The target was a DUF3846 domain-containing protein from Lentisphaerota: MRGIKINPADRTITEVDVPNPNKSLQGLYDLIGCDLVQLVELDRGIILCCDEEGKLKPVTGAFTFFGNEELVIAGNAVILGGDASRFGKLHENIASFDMIVQWVAPEDVPEPKITLIPLAEERI

The starting binder was a nanobody of 118 residues: QVQLVESGGGLVQAGGSLRLSCAASGSTISDFIAGWYRQAPGKERELVAAIDGDGSYTYYADSVKGRFTISRDNAKNTVYLQMNSLKPEDTAVYYCAALDIAEFQTYWGQGTQVTVSS

Backbone model:
Amino acid sequence: MRGIKINPADRTITEVDVPNPNKSLQGLYDLIGCDLVQLVELDRGIILCCDEEGKLKPVTGAFTFFGNEELVIAGNAVILGGDASRFGKLHENIASFDMIVQWVAPEDVPEPKITLIPLAEERI
Amino acid sequence: QVQLVESGGGLVQAGGSLRLSCAASGSTISDFIAGWYRQAPGKERELVAAIDGDGSYTYYADSVKGRFTISRDNAKNTVYLQMNSLKPEDTAVYYCAALDIAEFQTYWGQGTQVTVSS
Repeated sequence: MRGIKINPADRTITEVDVPNPNKSLQGLYDLIGCDLVQLVELDRGIILCCDEEGKLKPVTGAFTFFGNEELVIAGNAVILGGDASRFGKLHENIASFDMIVQWVAPEDVPEPKITLIPLAEERI
Repeated sequence: QVQLVESGGGLVQAGGSLRLSCAASGSTISDFIAGWYRQAPGKERELVAAIDGDGSYTYYADSVKGRFTISRDNAKNTVYLQMNSLKPEDTAVYYCAALDIAEFQTYWGQGTQVTVSS
């Protein structure tokens, strides 16, 4: 299945083949370099696959998208067509992504959002 | 639909300069992310520089940083690529591109040849 791989460490964006992603996530694991894939819908029919734990590991590169800079992705990612239920054909040209990817230096990656909830309040 | 027409290509000696222009018609270029791509013989087309509608975001490929400058004049509906300190490896067909981010649709010019002689 046709996909677009984003490699922020090398600052490259390339077309790739993802083997049977609806049958097995192994192709995505190999391309991204992770054990747990997060799916983010960039737009209708366009899914970004990334490392769910990317910010919890040493960051060698990161990126965001113009117009959605709050979404910072650490590590490699793969774009596929379809939706969160089923991957499908990616119709868009690679240039639709080239011009909107913004590289983020590892030191500029936000810390993972951690909300500390008190387990119990002491009564006095 | 937007139509893009490049101009300013040609033959130049290494170390020289050229300015490419991309005139847009049919739509307002400020509604698009504009970019310059290049394709050398036997190589894949690569993004050289990009600029957003108000010029607040710019991108440059590492191979051209410090030598090339992308700019836009929205009053003239035109995008420019100022190319300084040209090298033989900059020889390529240069394409103007416009991305409609709302539809993920890219529009292309016909290209203009840039040849840098040693």

Numbering runs sequentially along each chain and follows no antibody scheme. All structures and binding effects described here came from computation, not experiment.

The site centred on a target helix running from A95 to I100, flanked by F66 in a loop and by I46 and Q102 in strands. The binder's CDR3 met the helix through L99, I101, F104 and T106, helped by framework residues Y37, L47 and W108. Binder I33 in CDR1, with D52 and Y57 in CDR2, gathered around target F66. Each variant was made from the best design so far, called the reference, which at first was the starting nanobody.

## Variant 1: I33->W

Binder I33 lay against target F66 and M99. Replacing it with tryptophan was predicted to weaken binding greatly. No reliable bound arrangement emerged, so the new contacts were unknown, but the indole was probably too large for the space between those target side chains. I33 was retained.

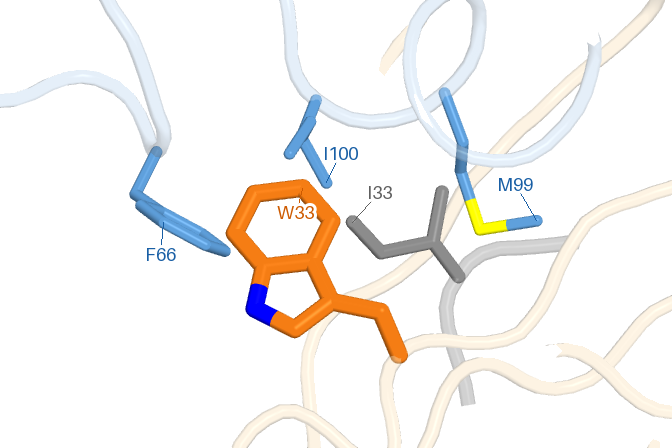
I33->W near target F66, M99 and I100, with the old side chain gray, the new one orange and target residues blue. Only one of the repeated predictions is pictured each time, with dashes for its possible hydrogen bonds; some don't hold up in repeat predictions, and the text doesn't count them.

## Variant 2: I33->H/D52->M

Both original residues touched target F66, and I33 also reached target M99. In the prediction, this pair of mutations fell far short of the reference and was dropped. The binder could not be placed with confidence. A polar histidine may have suited the hydrophobic patch poorly, though the methionine could also have been responsible.

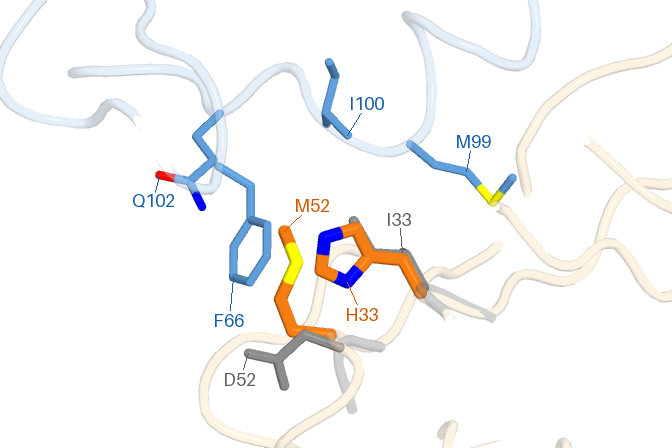
I33->H/D52->M laid onto the reference pose, near target F66, M99, I100 and Q102.

## Variant 3: D52->S/L99->N

Binder D52 rested on target F66, and binder L99 on target S96 and M99. Following D52->S/L99->N, computed binding was sharply reduced, and the reference stood. There was no trustworthy complex to inspect. Asparagine is close to leucine in size but polar, so it plausibly made a poor partner for the target's methionine.

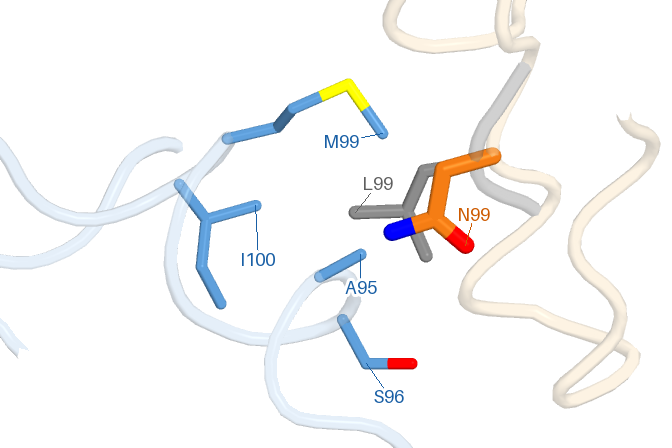
L99->N laid onto the reference pose, near target A95, S96, M99 and I100.

## Variant 4: G53->D/Q105->E

Binder G53 in CDR2 had no consistent target contact, and Q105 in CDR3 only grazed target S96. The double mutant was expected to bind about as avidly as the reference and was not adopted.

The new D53 touched target F66, while E105 made no lasting contact. Binder Y37 gained a hydrogen bond to target D98, Y57 gained one to the backbone of target W103, and I101 reached target F66. However, binder Y57 left F66, and Y37 and T106 stopped packing against target A95. The gains and losses may have cancelled.

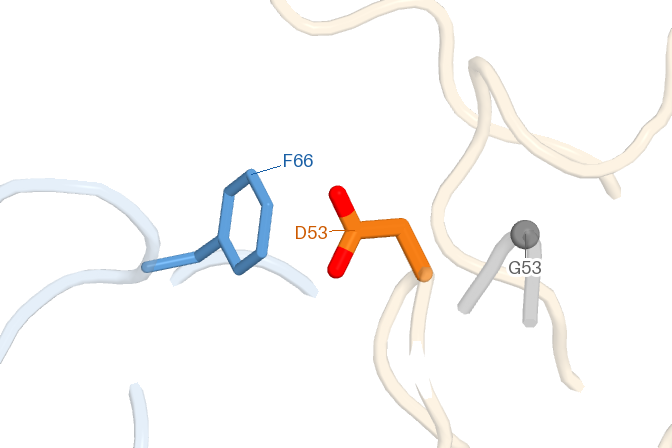
G53->D beside target F66.

## Variant 5: Y57->N/L99->I/F104->R

Binder Y57 contacted target F66 and Q102, and L99 contacted target S96 and M99. Binder F104 sat among target D43, I46, F97 and I100, with a backbone hydrogen bond to S96. With the three mutations, predicted binding went down steeply, and none was kept. The model settled on no clear pose. Putting a charged arginine in the largely hydrophobic surroundings of F104 was a likely cost, though inseparable from the other changes.

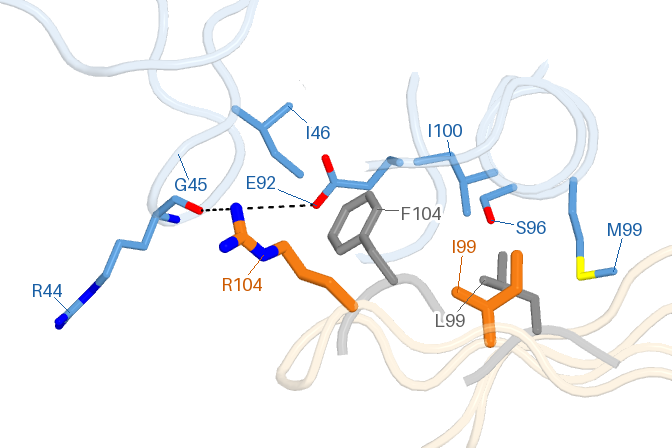
F104->R and L99->I with nearby target residues, including I46, E92, S96, M99 and I100.

## Variant 6: G53->P/Y59->R

Neither G53 nor Y59, both in CDR2, had a stable contact with the target. Predicted affinity after G53->P/Y59->R stood above that of the reference, and this variant took its place.

P53 packed against target F66. R59 hydrogen-bonded to the backbone of target D98 and V101 and lay against target W103. Elsewhere, binder I33 reached target I100, while Y37 and Y57 formed hydrogen bonds to target D98 and the W103 backbone, respectively. Binder L47 lost contact with target M99, Y57 with F66, and F104 with D43.

Arginine's long side chain is well suited to donating hydrogen bonds to backbone carbonyls, and proline may have stiffened the loop. Either or both could have produced the gain.

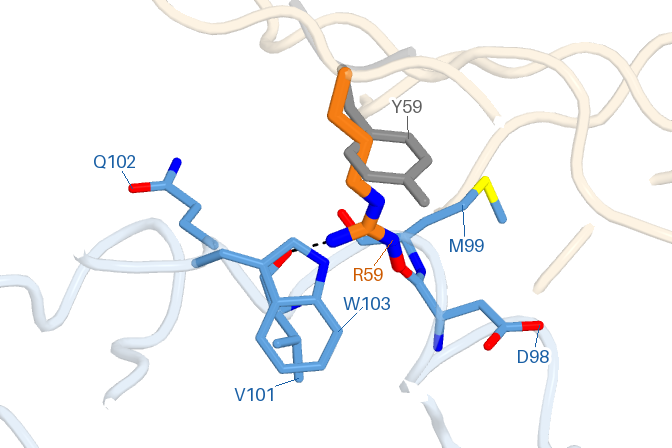
Y59->R with target D98, M99, V101, Q102 and W103.

## Variant 7: A50->W/L99->M

Binder A50 in CDR2 made no regular target contact, whereas L99 lay on target S96 and M99. Together, the mutations were predicted to weaken binding severely, so the reference was unchanged. Without a dependable pose, contacts could not show whether the bulky tryptophan or the flexible methionine was at fault.

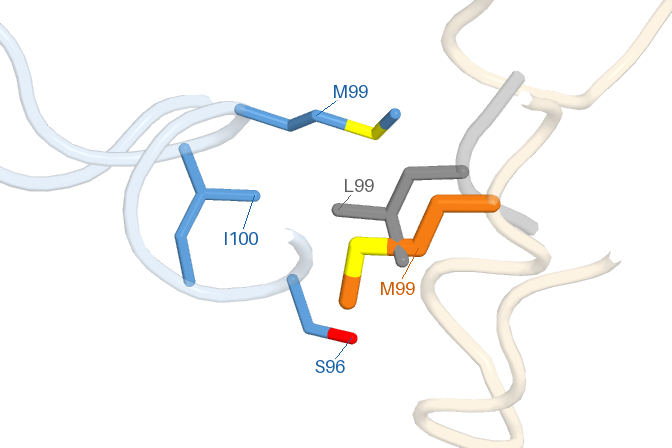
Binder L99->M beside target S96, M99 and I100.

## Variant 8: Y57->I

Binder Y57 now leaned on target Q102 and hydrogen-bonded to the backbone of target W103. The isoleucine variant underperformed the reference in the model and was set aside. I57 still touched Q102 but lacked the bond to W103, and binder Y37 lost its bond to target D98. This suggested that tyrosine's reach and hydroxyl offered something that hydrophobic contact alone did not.

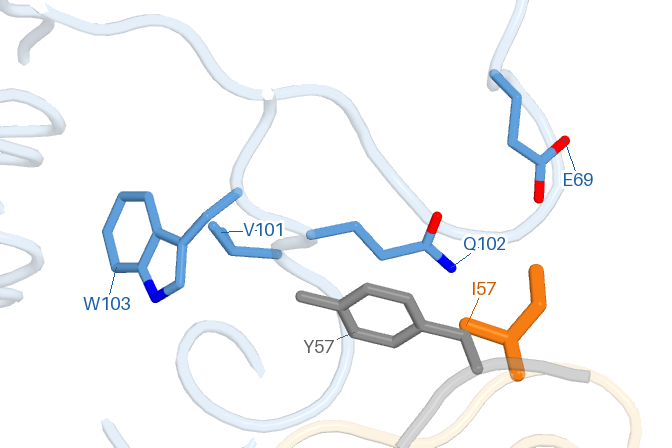
Y57->I with target E69, V101, Q102 and W103.

## Variant 9: Y57->R/F104->A

Binder Y57 engaged target Q102 and W103, while F104 nestled among target I46, E92, S96, F97 and I100. Following Y57->R/F104->A, modelled binding was greatly reduced, and both mutations were discarded. No convincing complex was found. Alanine would have left most of the phenyl ring's space empty, although losing the tyrosine probably mattered too.

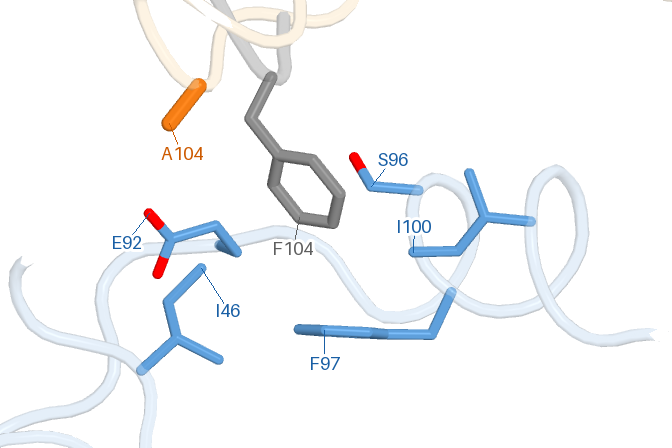
F104->A among target I46, E92, S96, F97 and I100.

## Variant 10: A50->W/L99->M/I101->L

In the reference, binder A50 had no settled target partner, L99 touched target S96 and M99, and I101 touched target F66. The triple mutant was expected to bind far less avidly and was not carried forward. Its placement on the target was uncertain. Adding I101->L evidently did not rescue the pair from variant 7.

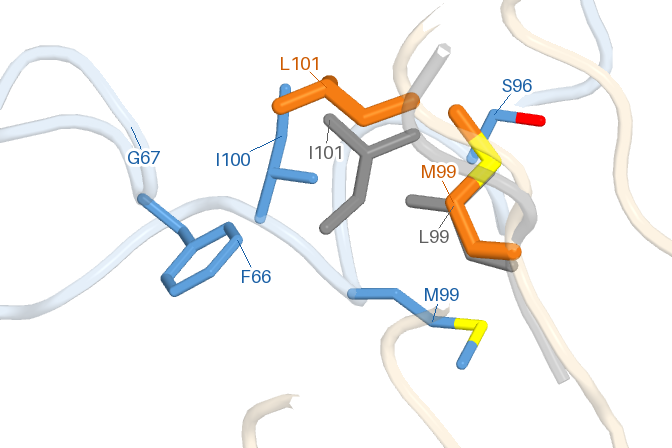
L99->M and I101->L near target F66, G67, S96, M99 and I100.

## Variant 11: A50->W/I101->L/T106->V

Binder A50 lacked a steady contact, I101 met target F66, and T106 hydrogen-bonded to target S96. With these three mutations, predicted binding went up, and the variant became the reference.

W50 spread across target M99, I100 and Q102 and hydrogen-bonded to the backbone of target D98. L101 kept the contact with target F66, and V106 exchanged threonine's hydrogen bond for packing against target A95 and S96. An indole offers both a broad nonpolar face and an NH donor, which may have suited the end of the helix, but no mutation was tested alone. Since W50 and L101 were accommodated here, L99->M became the likeliest culprit in variants 7 and 10.

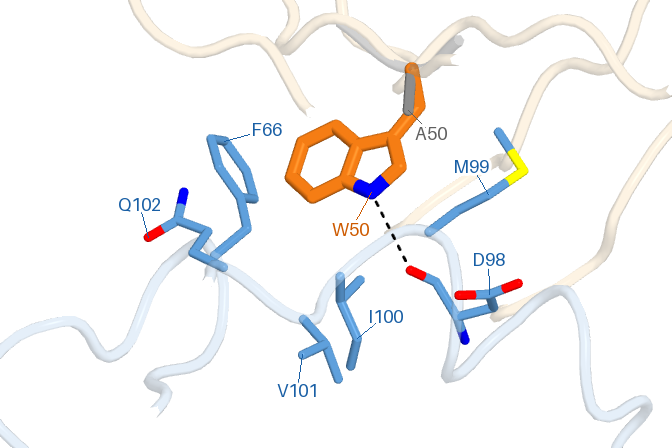
A50->W with target F66 and the stretch from D98 to Q102.

## Variant 12: I33->W/L99->H/L101->M

Binder I33 touched target F66, M99 and I100, L99 touched target S96 and M99, and L101 touched target F66. Computed affinity after these mutations stood far below that of the reference, which was retained. The prediction gave no firm binding geometry. I33->W had already been damaging alone, and histidine at 99 may have added a polar mismatch.

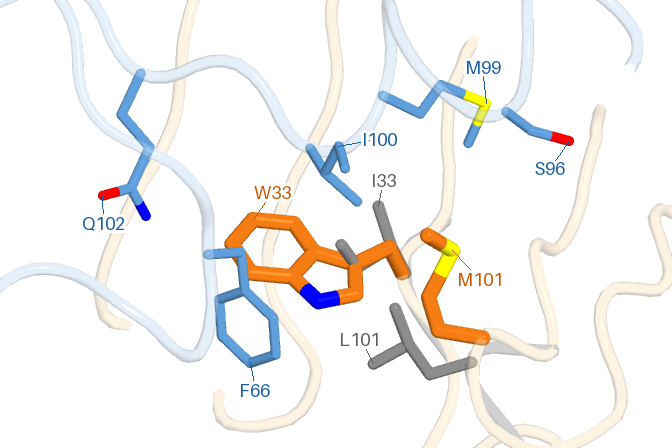
I33->W and L101->M laid onto the reference pose, near target F66, S96, M99, I100 and Q102.

## Variant 13: Y57->L

Binder Y57 still lay on target Q102 and bonded to the backbone of target W103. Leucine here was predicted to weaken binding greatly, so the tyrosine stayed.

L57 made neither contact and touched target F66 instead. Binder W50 lost its hydrogen bond to target D98, and both W50 and I33 lost contact with target I100. Like isoleucine, leucine has no side-chain group that can form a hydrogen bond. The wider losses suggested that Y57 also helped to seat its neighbours.

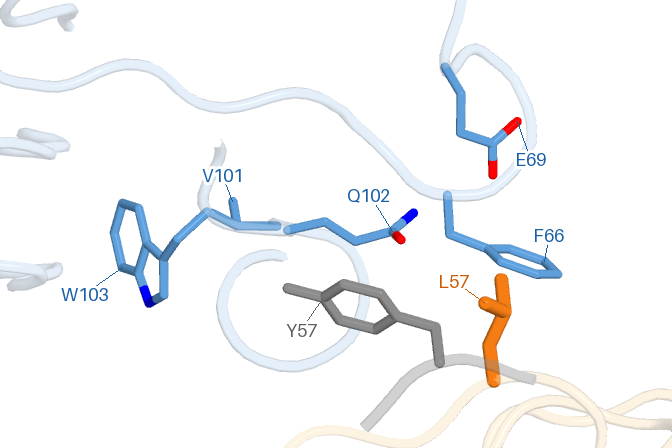
Y57->L with target F66, E69, V101, Q102 and W103.

## Variant 14: Y57->V/L99->V

Valine replaced both binder Y57, the partner of target Q102 and W103, and binder L99, the partner of target S96 and M99. This set underperformed the reference by a wide predicted margin and was rejected. No pose was reliable enough to interpret. Valine could not supply tyrosine's hydrogen bond, and at 99 it may have been too short to pack well against the helix.

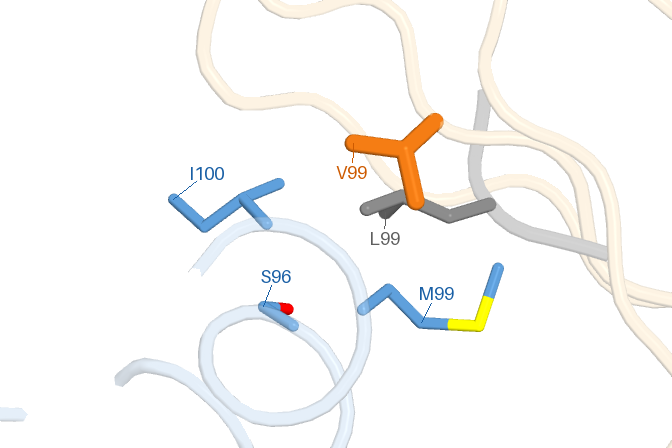
L99->V beside target S96, M99 and I100.

## Variant 15: A34->L

Binder A34 in CDR1 only brushed target M99. Following A34->L, predicted binding was enhanced, making this the new reference. L34 also made only glancing contact with M99, and binder I33 lost its contact with target I100, so the contacts did not explain the gain. Better packing within the nanobody was one possibility.

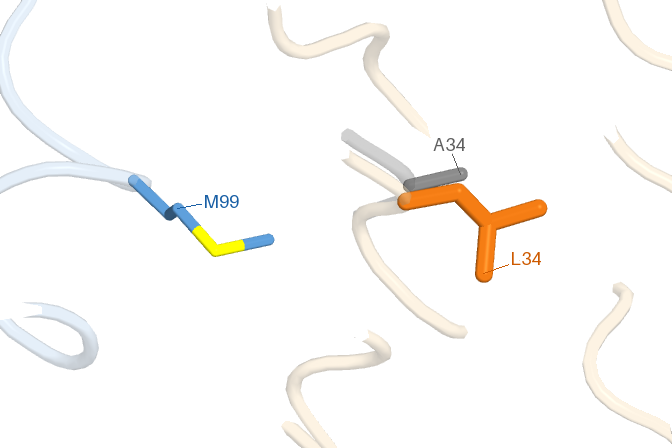
A34->L near target M99.

## Variant 16: D52->I/Y57->I/A97->I

Binder D52 touched target F66, Y57 engaged target Q102 and W103, and A97 in CDR3 sat against target M99. The triple mutant was expected to bind much less avidly than the reference and was not kept. The binder adopted a different pose, in which none of the new isoleucines held a consistent target contact. Losing Y57 probably contributed, and extra bulk at 97 may have crowded the helix.

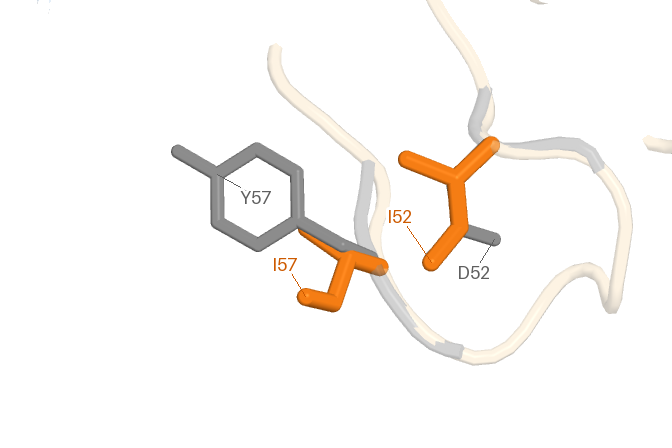
Y57->I and D52->I, with the reference binder laid onto the new pose and no target residue close enough to draw.

## The final design

The best design overall was variant 15, which carried A34->L/A50->W/G53->P/Y59->R/I101->L/T106->V. It was predicted to bind far better than the starting nanobody, and its interface was modelled with confidence.

Its sequence was: QVQLVESGGGLVQAGGSLRLSCAASGSTISDFILGWYRQAPGKERELVAWIDPDGSYTRYADSVKGRFTISRDNAKNTVYLQMNSLKPEDTAVYYCAALDLAEFQVYWGQGTQVTVSS

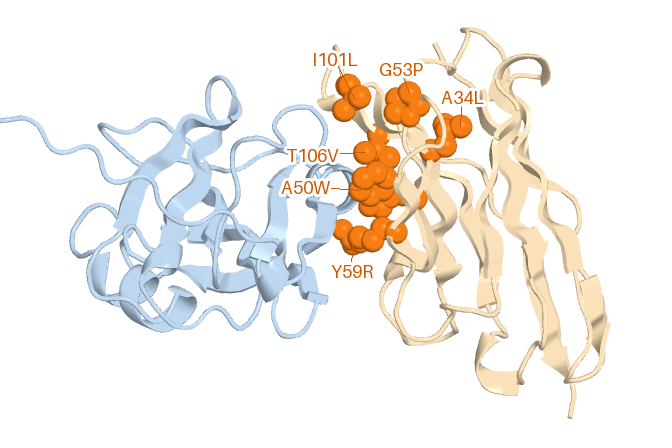
The whole final complex, with the target pale blue, the binder pale orange and side chains that differ from the start as orange spheres.

## What this target wants from a binder

The predictions favored a closely fitted hydrophobic surface over the target helix. Binder I33, Y37, W50, A97 and L99 surrounded target M99, while V106 and W108 covered target A95 and the ring of F104 lay among target I46, F97 and I100. Binder I33, D52, P53 and L101 enclosed target F66. Leucine was also preferred to alanine at binder position 34, despite scarcely reaching the target.

Beside this patch, the favored designs had long CDR2 side chains able to hydrogen-bond to the target backbone: W50 to D98, R59 to D98 and V101, and Y57 to W103. In the final model, R59 also formed a salt bridge with target D98. Of these three, Y57 had the most direct support, because W50 and R59 arrived alongside other mutations. Binder K65 lay near the like charge of target R11, a possible liability that went untested.

The predictions argued most clearly against tryptophan at binder position 33 and aliphatic replacements for Y57. Every variant that altered D52, L99 or F104 also fared much worse, although always with other mutations present. Overall, they favored keeping medium-sized aliphatic residues at 33 and 99, phenylalanine at 104 and tyrosine at 57, keeping polar or charged groups out of the hydrophobic centre, and adding contacts from positions that had made few.